# Shaping a minibinder for the organic hydroperoxide resistance regulator

We begin with a minibinder of 63 residues, whose three helices lie against a largely helical surface of the bacterial organic hydroperoxide resistance transcriptional regulator. Every structure here is predicted, and every statement about binding comes from those predictions, with nothing measured.

Here is the target: MKTDERFIFLIGQARSRLFARLDQSLIDAAGITAAQARALYYLLTNDGCPTGDLSRALALDKSAATGLIDRLEDKGLVARRAVSSDRSSIGVFLTESGRNAARICLGVTKKLNDTLKEGLSREEIDVFSRVLKKIIRRVSI

And here is the starting binder: SMSLESLEELLSTLKALYDDPEMGMIAYFLFGGEPTEEAVEKMKAVLAEMMEDVKKEIEEARQ

Computed backbone of the complex, before any changes:
Amino acid sequence: MKTDERFIFLIGQARSRLFARLDQSLIDAAGITAAQARALYYLLTNDGCPTGDLSRALALDKSAATGLIDRLEDKGLVARRAVSSDRSSIGVFLTESGRNAARICLGVTKKLNDTLKEGLSREEIDVFSRVLKKIIRRVSI
Amino acid sequence: SMSLESLEELLSTLKALYDDPEMGMIAYFLFGGEPTEEAVEKMKAVLAEMMEDVKKEIEEARQ
């Protein structure tokens, strides 16, 4: 074995640099961070969810999730409202602006992902995807 | 408001996401859970709705 193939190091460095570039691209296009975009993505299929659900989905503690939701609400991208006739039940809802920001961010994310594939063969892409999926399954136990 | 060119690019990108053979991984990333068939179908429904909205915006921009 002549090559150092430390997956943990390589994946960590790749993730760090990719997410830095993703943050920059999302801020430029929609004025929000990748973490904020993930909250909007979750709400696309979970609109009106309780704050606790969003906290768990983002792997944030309650304080951090509340702060993130506050910032999104300040930007007019989400709103906290009563759910149904039980006014004590508060849900987090996408606004029209939040939905528009989410679709822009999906586009930016797809475009960045396509850029990563430039110069790679179909075989290289397929092998890399299969290896990453195996790693994800192996460590999710 | 987005330009006609930007809207057309966005529509093309949303369509590519909808047709992506790796949609299960996209759903896993966005939902933070198992890439179930149900999760994929929910995301495809969202993408289809977004594409219809963008098509309407393109029509309005062309008038």

The binder's first helix runs past target R103, G107, K110 and K111. Its second helix reaches target F19, Y41, K133 and I136. Its third sets V46 and M50 against target L44, while E49 and E57 form salt bridges with target R99 and R103.

## Around target L44

Trial 1 changes M to W at position 25 and M to F at position 50. Binder M25 rests on target K133, and M50 on target L44, R103 and L106. Predicted affinity is higher, and we keep both mutations. W25 adds a contact with target R137, F50 retains the methionine's partners, and binder L10 loses target R103. Larger, stiffer rings may cover these surfaces better, though we cannot credit either one separately.

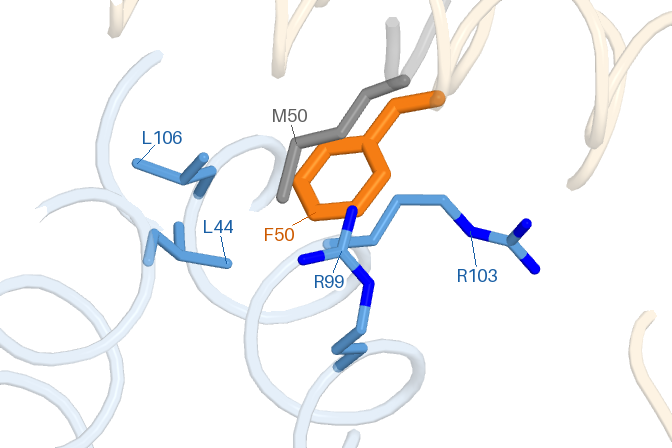
M to F at position 50 beside target L44, R99, R103 and L106, with the old side chain gray, the new one orange and target residues blue. Throughout, dashed lines are the polar contacts of just the one model drawn; the text counts only contacts that most of the models share.

Trial 2 makes two mutations in the third helix, V to A at position 46 and R to K at position 62. V46 sits against target L44, whereas R62 has no regular partner. This design ranks far worse than the best design so far, and it cannot be placed reliably on the target. The likelier cause is the loss of hydrophobic bulk at 46.

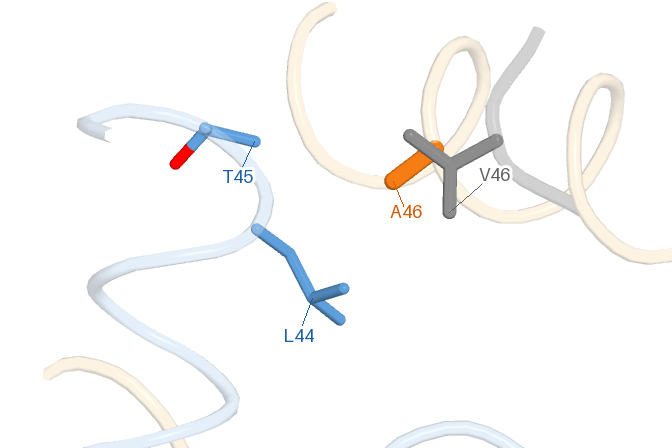
V to A at position 46, with target L44 and T45.

In trial 3 we have T to Q at position 13 and F to E at position 50. T13 touches target G107 and K110, and F50 covers target L44, R103 and L106. The calculation strongly disfavors the pair and gives no trustworthy arrangement of the complex. Burying a carboxylate between leucines is plausibly costly, although the glutamine may contribute.

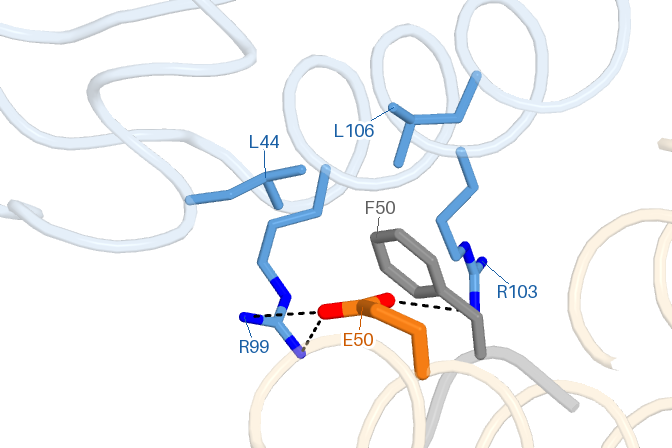
F to E at position 50, with target L44, R99, R103 and L106.

Trial 4 brings E to W at position 9 and V to Y at position 46. E9 forms a salt bridge with target K111, and V46 meets target L44. Predicted affinity is much lower, and again the binder's placement is uncertain. Tryptophan cannot supply that salt bridge, and tyrosine may be too large for the valine's space.

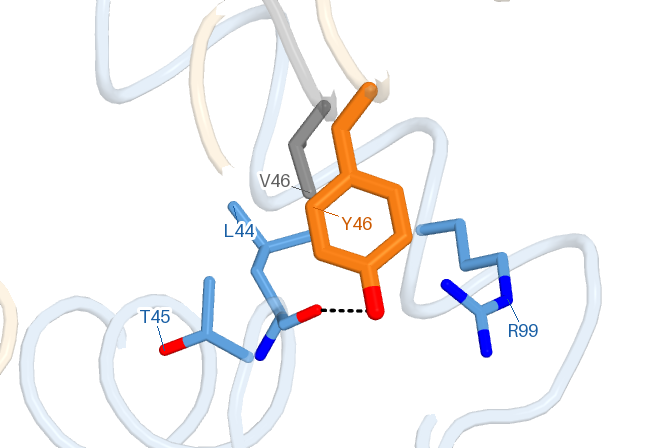
V to Y at position 46, with target L44, T45 and R99.

## The basic stretch from target R99 to K111

Trial 5 is a single mutation, V to T at position 54, where the valine leans on target R103. The design ranks better, so T54 is carried forward. The threonine makes a hydrogen bond to that arginine. It probably helps by keeping valine's branched shape while offering an oxygen to a charged neighbor.

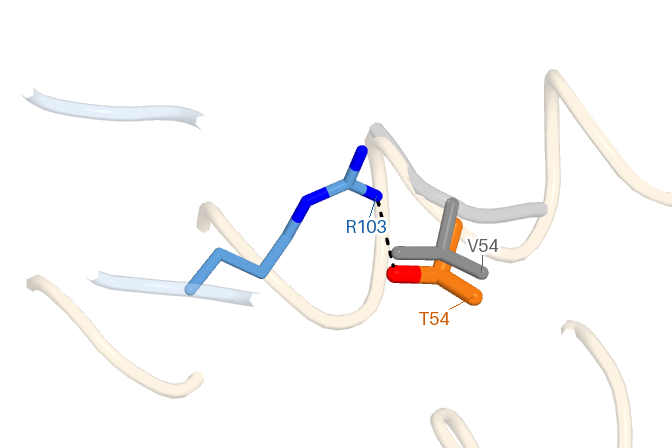
V to T at position 54, with target R103.

Trial 6 takes E to F at position 49 and E to Y at position 57. These glutamates pair with target R99 and R103, respectively. Together, the mutations are expected to hurt considerably. F49 finds no lasting partner, Y57 lies against target R103, and binder M43 loses target L44 and T45. Aromatic packing seems a poor substitute for the salt bridges.

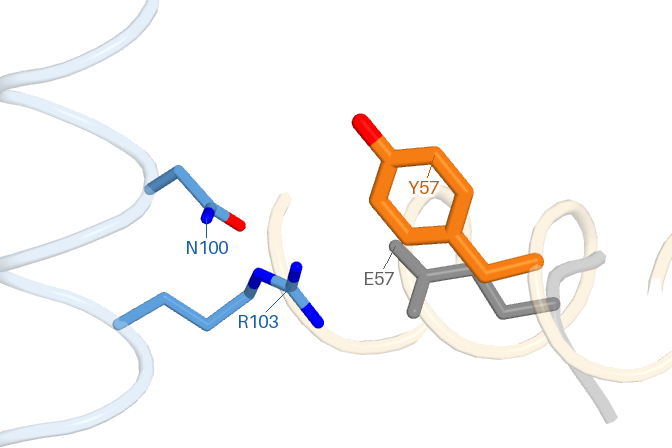
E to Y at position 57, with target N100 and R103.

For trial 7, consider L to R at position 10 and E to K at position 57. Both old residues meet target R103, the leucine through packing and the glutamate through charge. The result ranks worse. R10 now holds a positive charge beside that arginine, and K57 has no stable contact. Binder E9 and T13 also lose packing, although D20 gains a salt bridge to target K110. Repulsion and the lost bridge at 57 are plausible causes.

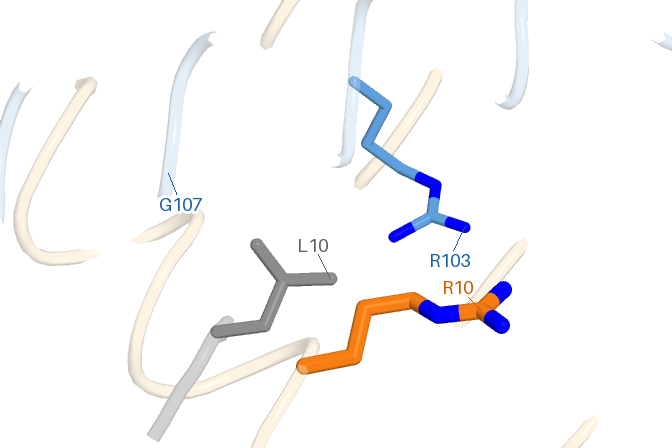
L to R at position 10, with target R103 and G107.

Trial 8 combines T to D at position 13 with E to D at position 57. T13 lies on target G107 and K110, and E57 bridges to target R103. The calculation favors this pair, and both stay. D57 preserves the bridge, while D13 touches target K110 but sits near the like charge of target D114. Elsewhere, binder W25, F31 and D53 gain contacts with target I136, T45 and R103, respectively, as M43 loses its own. The binder may be seated better overall, but these mixed contacts do not settle the reason.

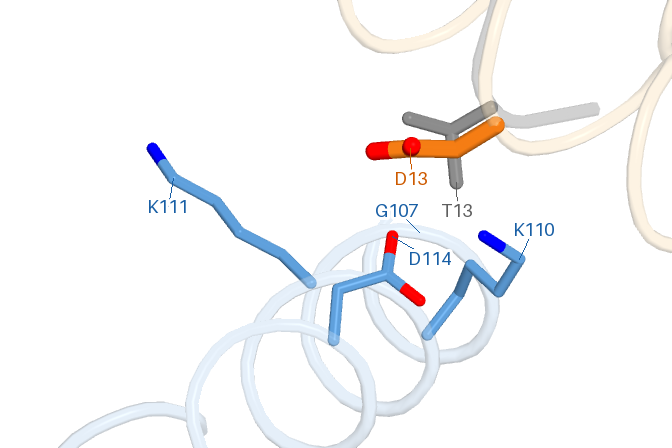
T to D at position 13, with target G107, K110, K111 and D114.

Trial 9 changes L to K at position 17, a first-helix site resting on target K110. Predicted affinity is lower. K17 only grazes target L106 and K110. Leucine presumably suits the hydrocarbon stem of the target's lysine, whereas another lysine brings a like charge.

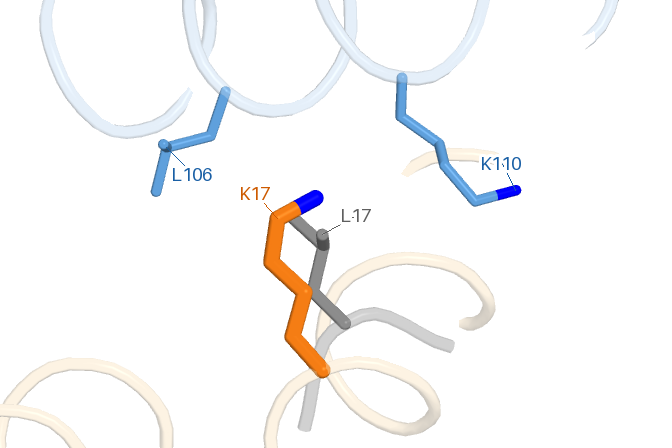
L to K at position 17, with target L106 and K110.

Trial 10 pairs L to V at position 10 with D to Q at position 53. Both old residues touch target R103, and D53 also forms a salt bridge with target R99. The design ranks far worse. V10 shifts to target I104, and Q53 scarcely reaches target R103. Binder D13 and L17 gain some packing, while W25 and F50 lose some. The missing salt bridge is a reasonable suspect, but so is the shorter side chain at 10.

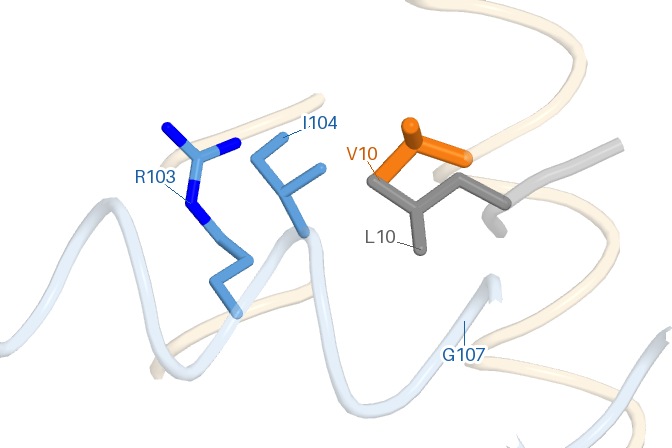
L to V at position 10, with target R103, I104 and G107.

## The second helix and target R38 to N46

Trial 11 makes Y to I at position 28. In the best design so far, this tyrosine has no consistent target contact. The ranking is about the same, so Y28 stays. Isoleucine finds no partner either, which probably explains the tolerance. Binder L17 and F31 gain packing, while the backbone of F29 loses its hydrogen bond to target R38.

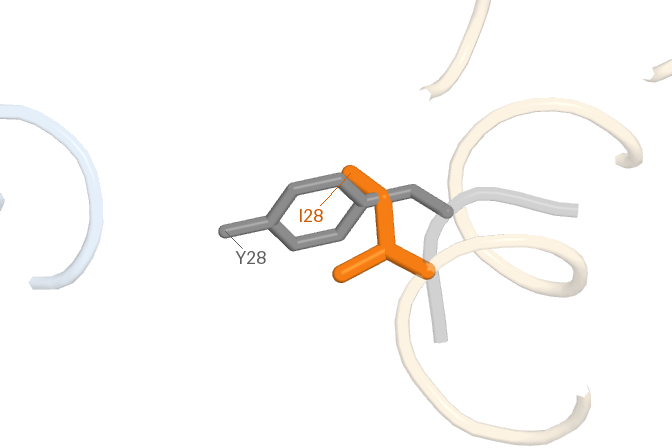
Y to I at position 28, with no target residue near enough to draw.

Trial 12 repeats Y to I at position 28 and adds G to V at position 33, in the following loop. Neither old residue steadily touches the target. Predicted affinity is essentially unchanged, and neither mutation is kept. I28 brushes target R38, V33 rests on target Y42, and binder F31 trades target T45 for L44 and L106. Added contacts evidently need not improve a prediction.

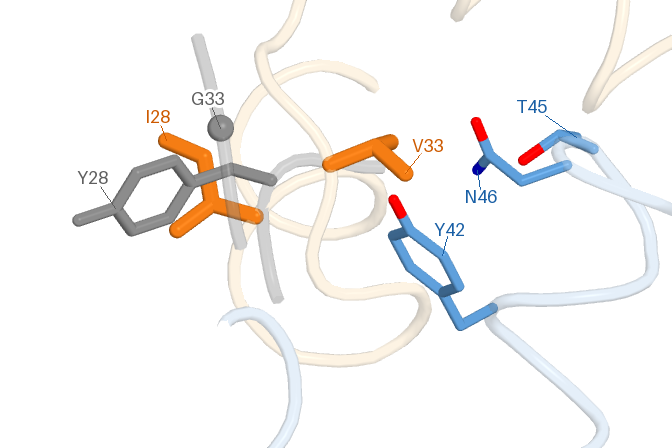
G to V at position 33 and Y to I at position 28, with the old binder laid onto the new pose beside target Y42, T45 and N46.

In trial 13 the mutation is L to G at position 30, where the leucine lies against target Y41. The calculation has no clear preference, and L30 remains. G30 only skims target R38 and Y42, and binder W25 loses target K133 and I136. New packing by binder L17 and M43 may compensate.

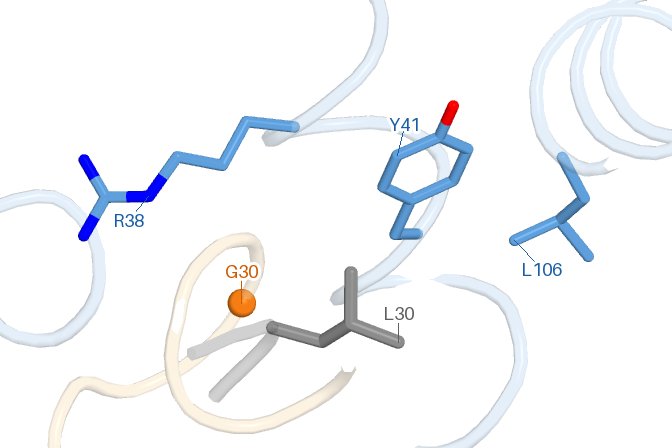
L to G at position 30, with target R38, Y41 and L106.

Trial 14 changes F to M at position 31, whose ring meets target T45. The design ranks about level, and we retain F31. Methionine touches the same threonine, suggesting that this contact does not require a ring.

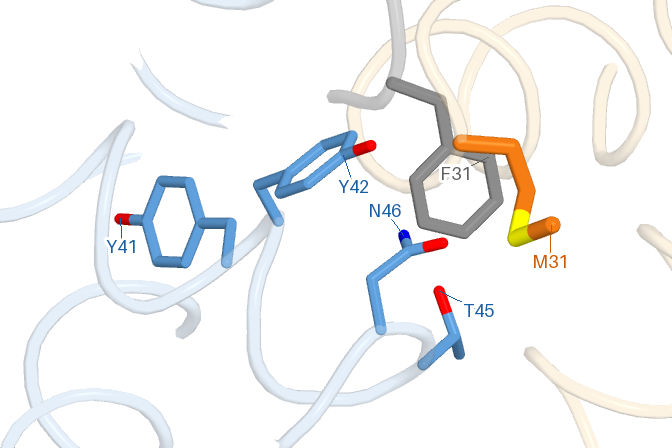
F to M at position 31, with target Y41, Y42, T45 and N46.

Trial 15 joins F to M at position 31 with M to L at position 43. F31 sits on target T45, which M43 only brushes. The pair is expected neither to help nor to hurt, and is set aside. M31 spreads over target Y41, L44 and T45, while L43 stays marginal. The backbone hydrogen bond from binder F29 to target R38 disappears, perhaps offsetting the extra packing.

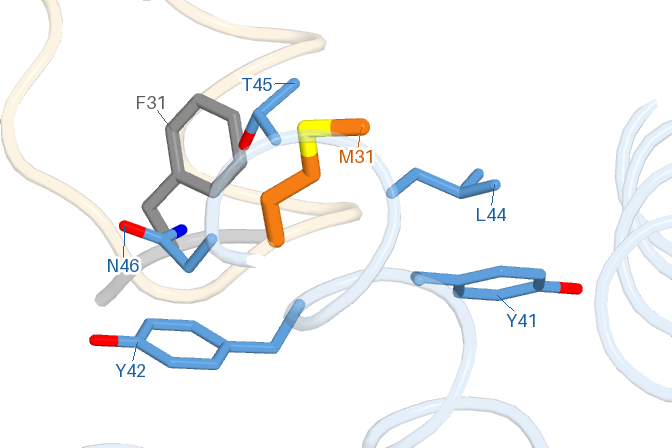
F to M at position 31, with target Y41, Y42, L44, T45 and N46.

Trial 16 couples F to M at position 31 with E to M at position 34. F31 contacts target T45, and E34, in the loop, has no settled partner. Predicted affinity hardly moves, and neither mutation is adopted. M31 keeps target T45, and binder L30 gains target L106. M34 remains unengaged, so this loop position probably matters little.

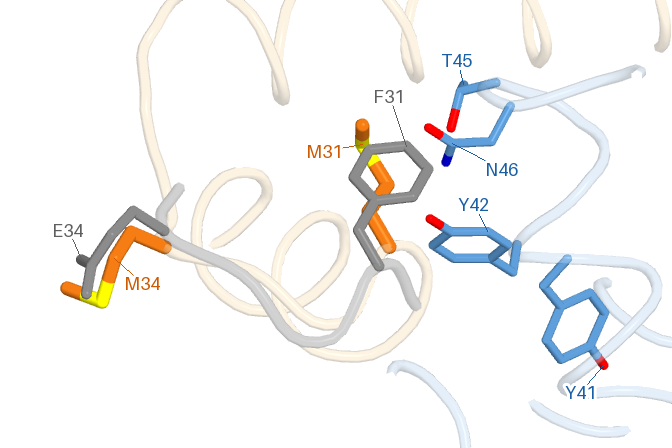
F to M at position 31 and E to M at position 34, with target Y41, Y42, T45 and N46.

## The whole interface

The best design overall comes from trial 8 and carries D13, W25, F50, T54 and D57. It ranks far better than the start, and its interface is predicted with confidence.

Its sequence is: SMSLESLEELLSDLKALYDDPEMGWIAYFLFGGEPTEEAVEKMKAVLAEFMEDTKKDIEEARQ

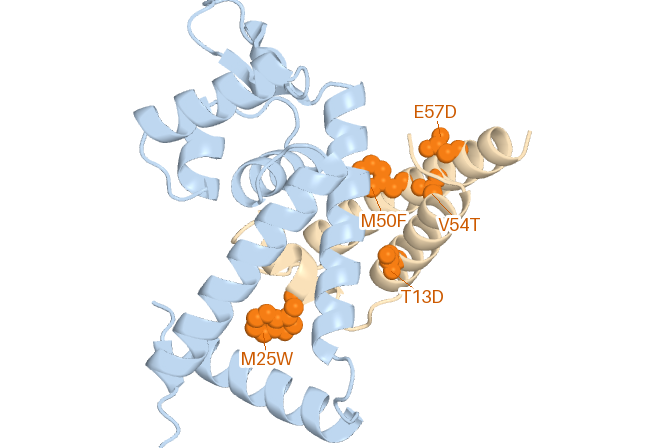
The final complex, with the target pale blue, the binder pale orange and the side chains that differ from the start as orange spheres.

So what does this target want? The predictions favor a hydrophobic center against target L44 and L106, with a medium-sized V46 and an aromatic F50 on the binder. F50 arrives together with W25, which covers target K133 and I136. Facing target R99 and R103, they favor acids at binder positions 49, 53 and 57 and a hydrogen-bonding threonine at 54, the only gain traced to a single mutation. In the first helix, they support leucines at 10 and 17 and an acid at 9, while D13 is favored only in the company of D57, having never been tried alone.

Binder positions 28, 30, 31, 33, 34 and 43 tolerate the substitutions tried. The predictions argue against designs that shrink or greatly enlarge position 46, put a charge at 50, remove the acids facing the target's arginines, or bring positive charge beside target R103 and K110.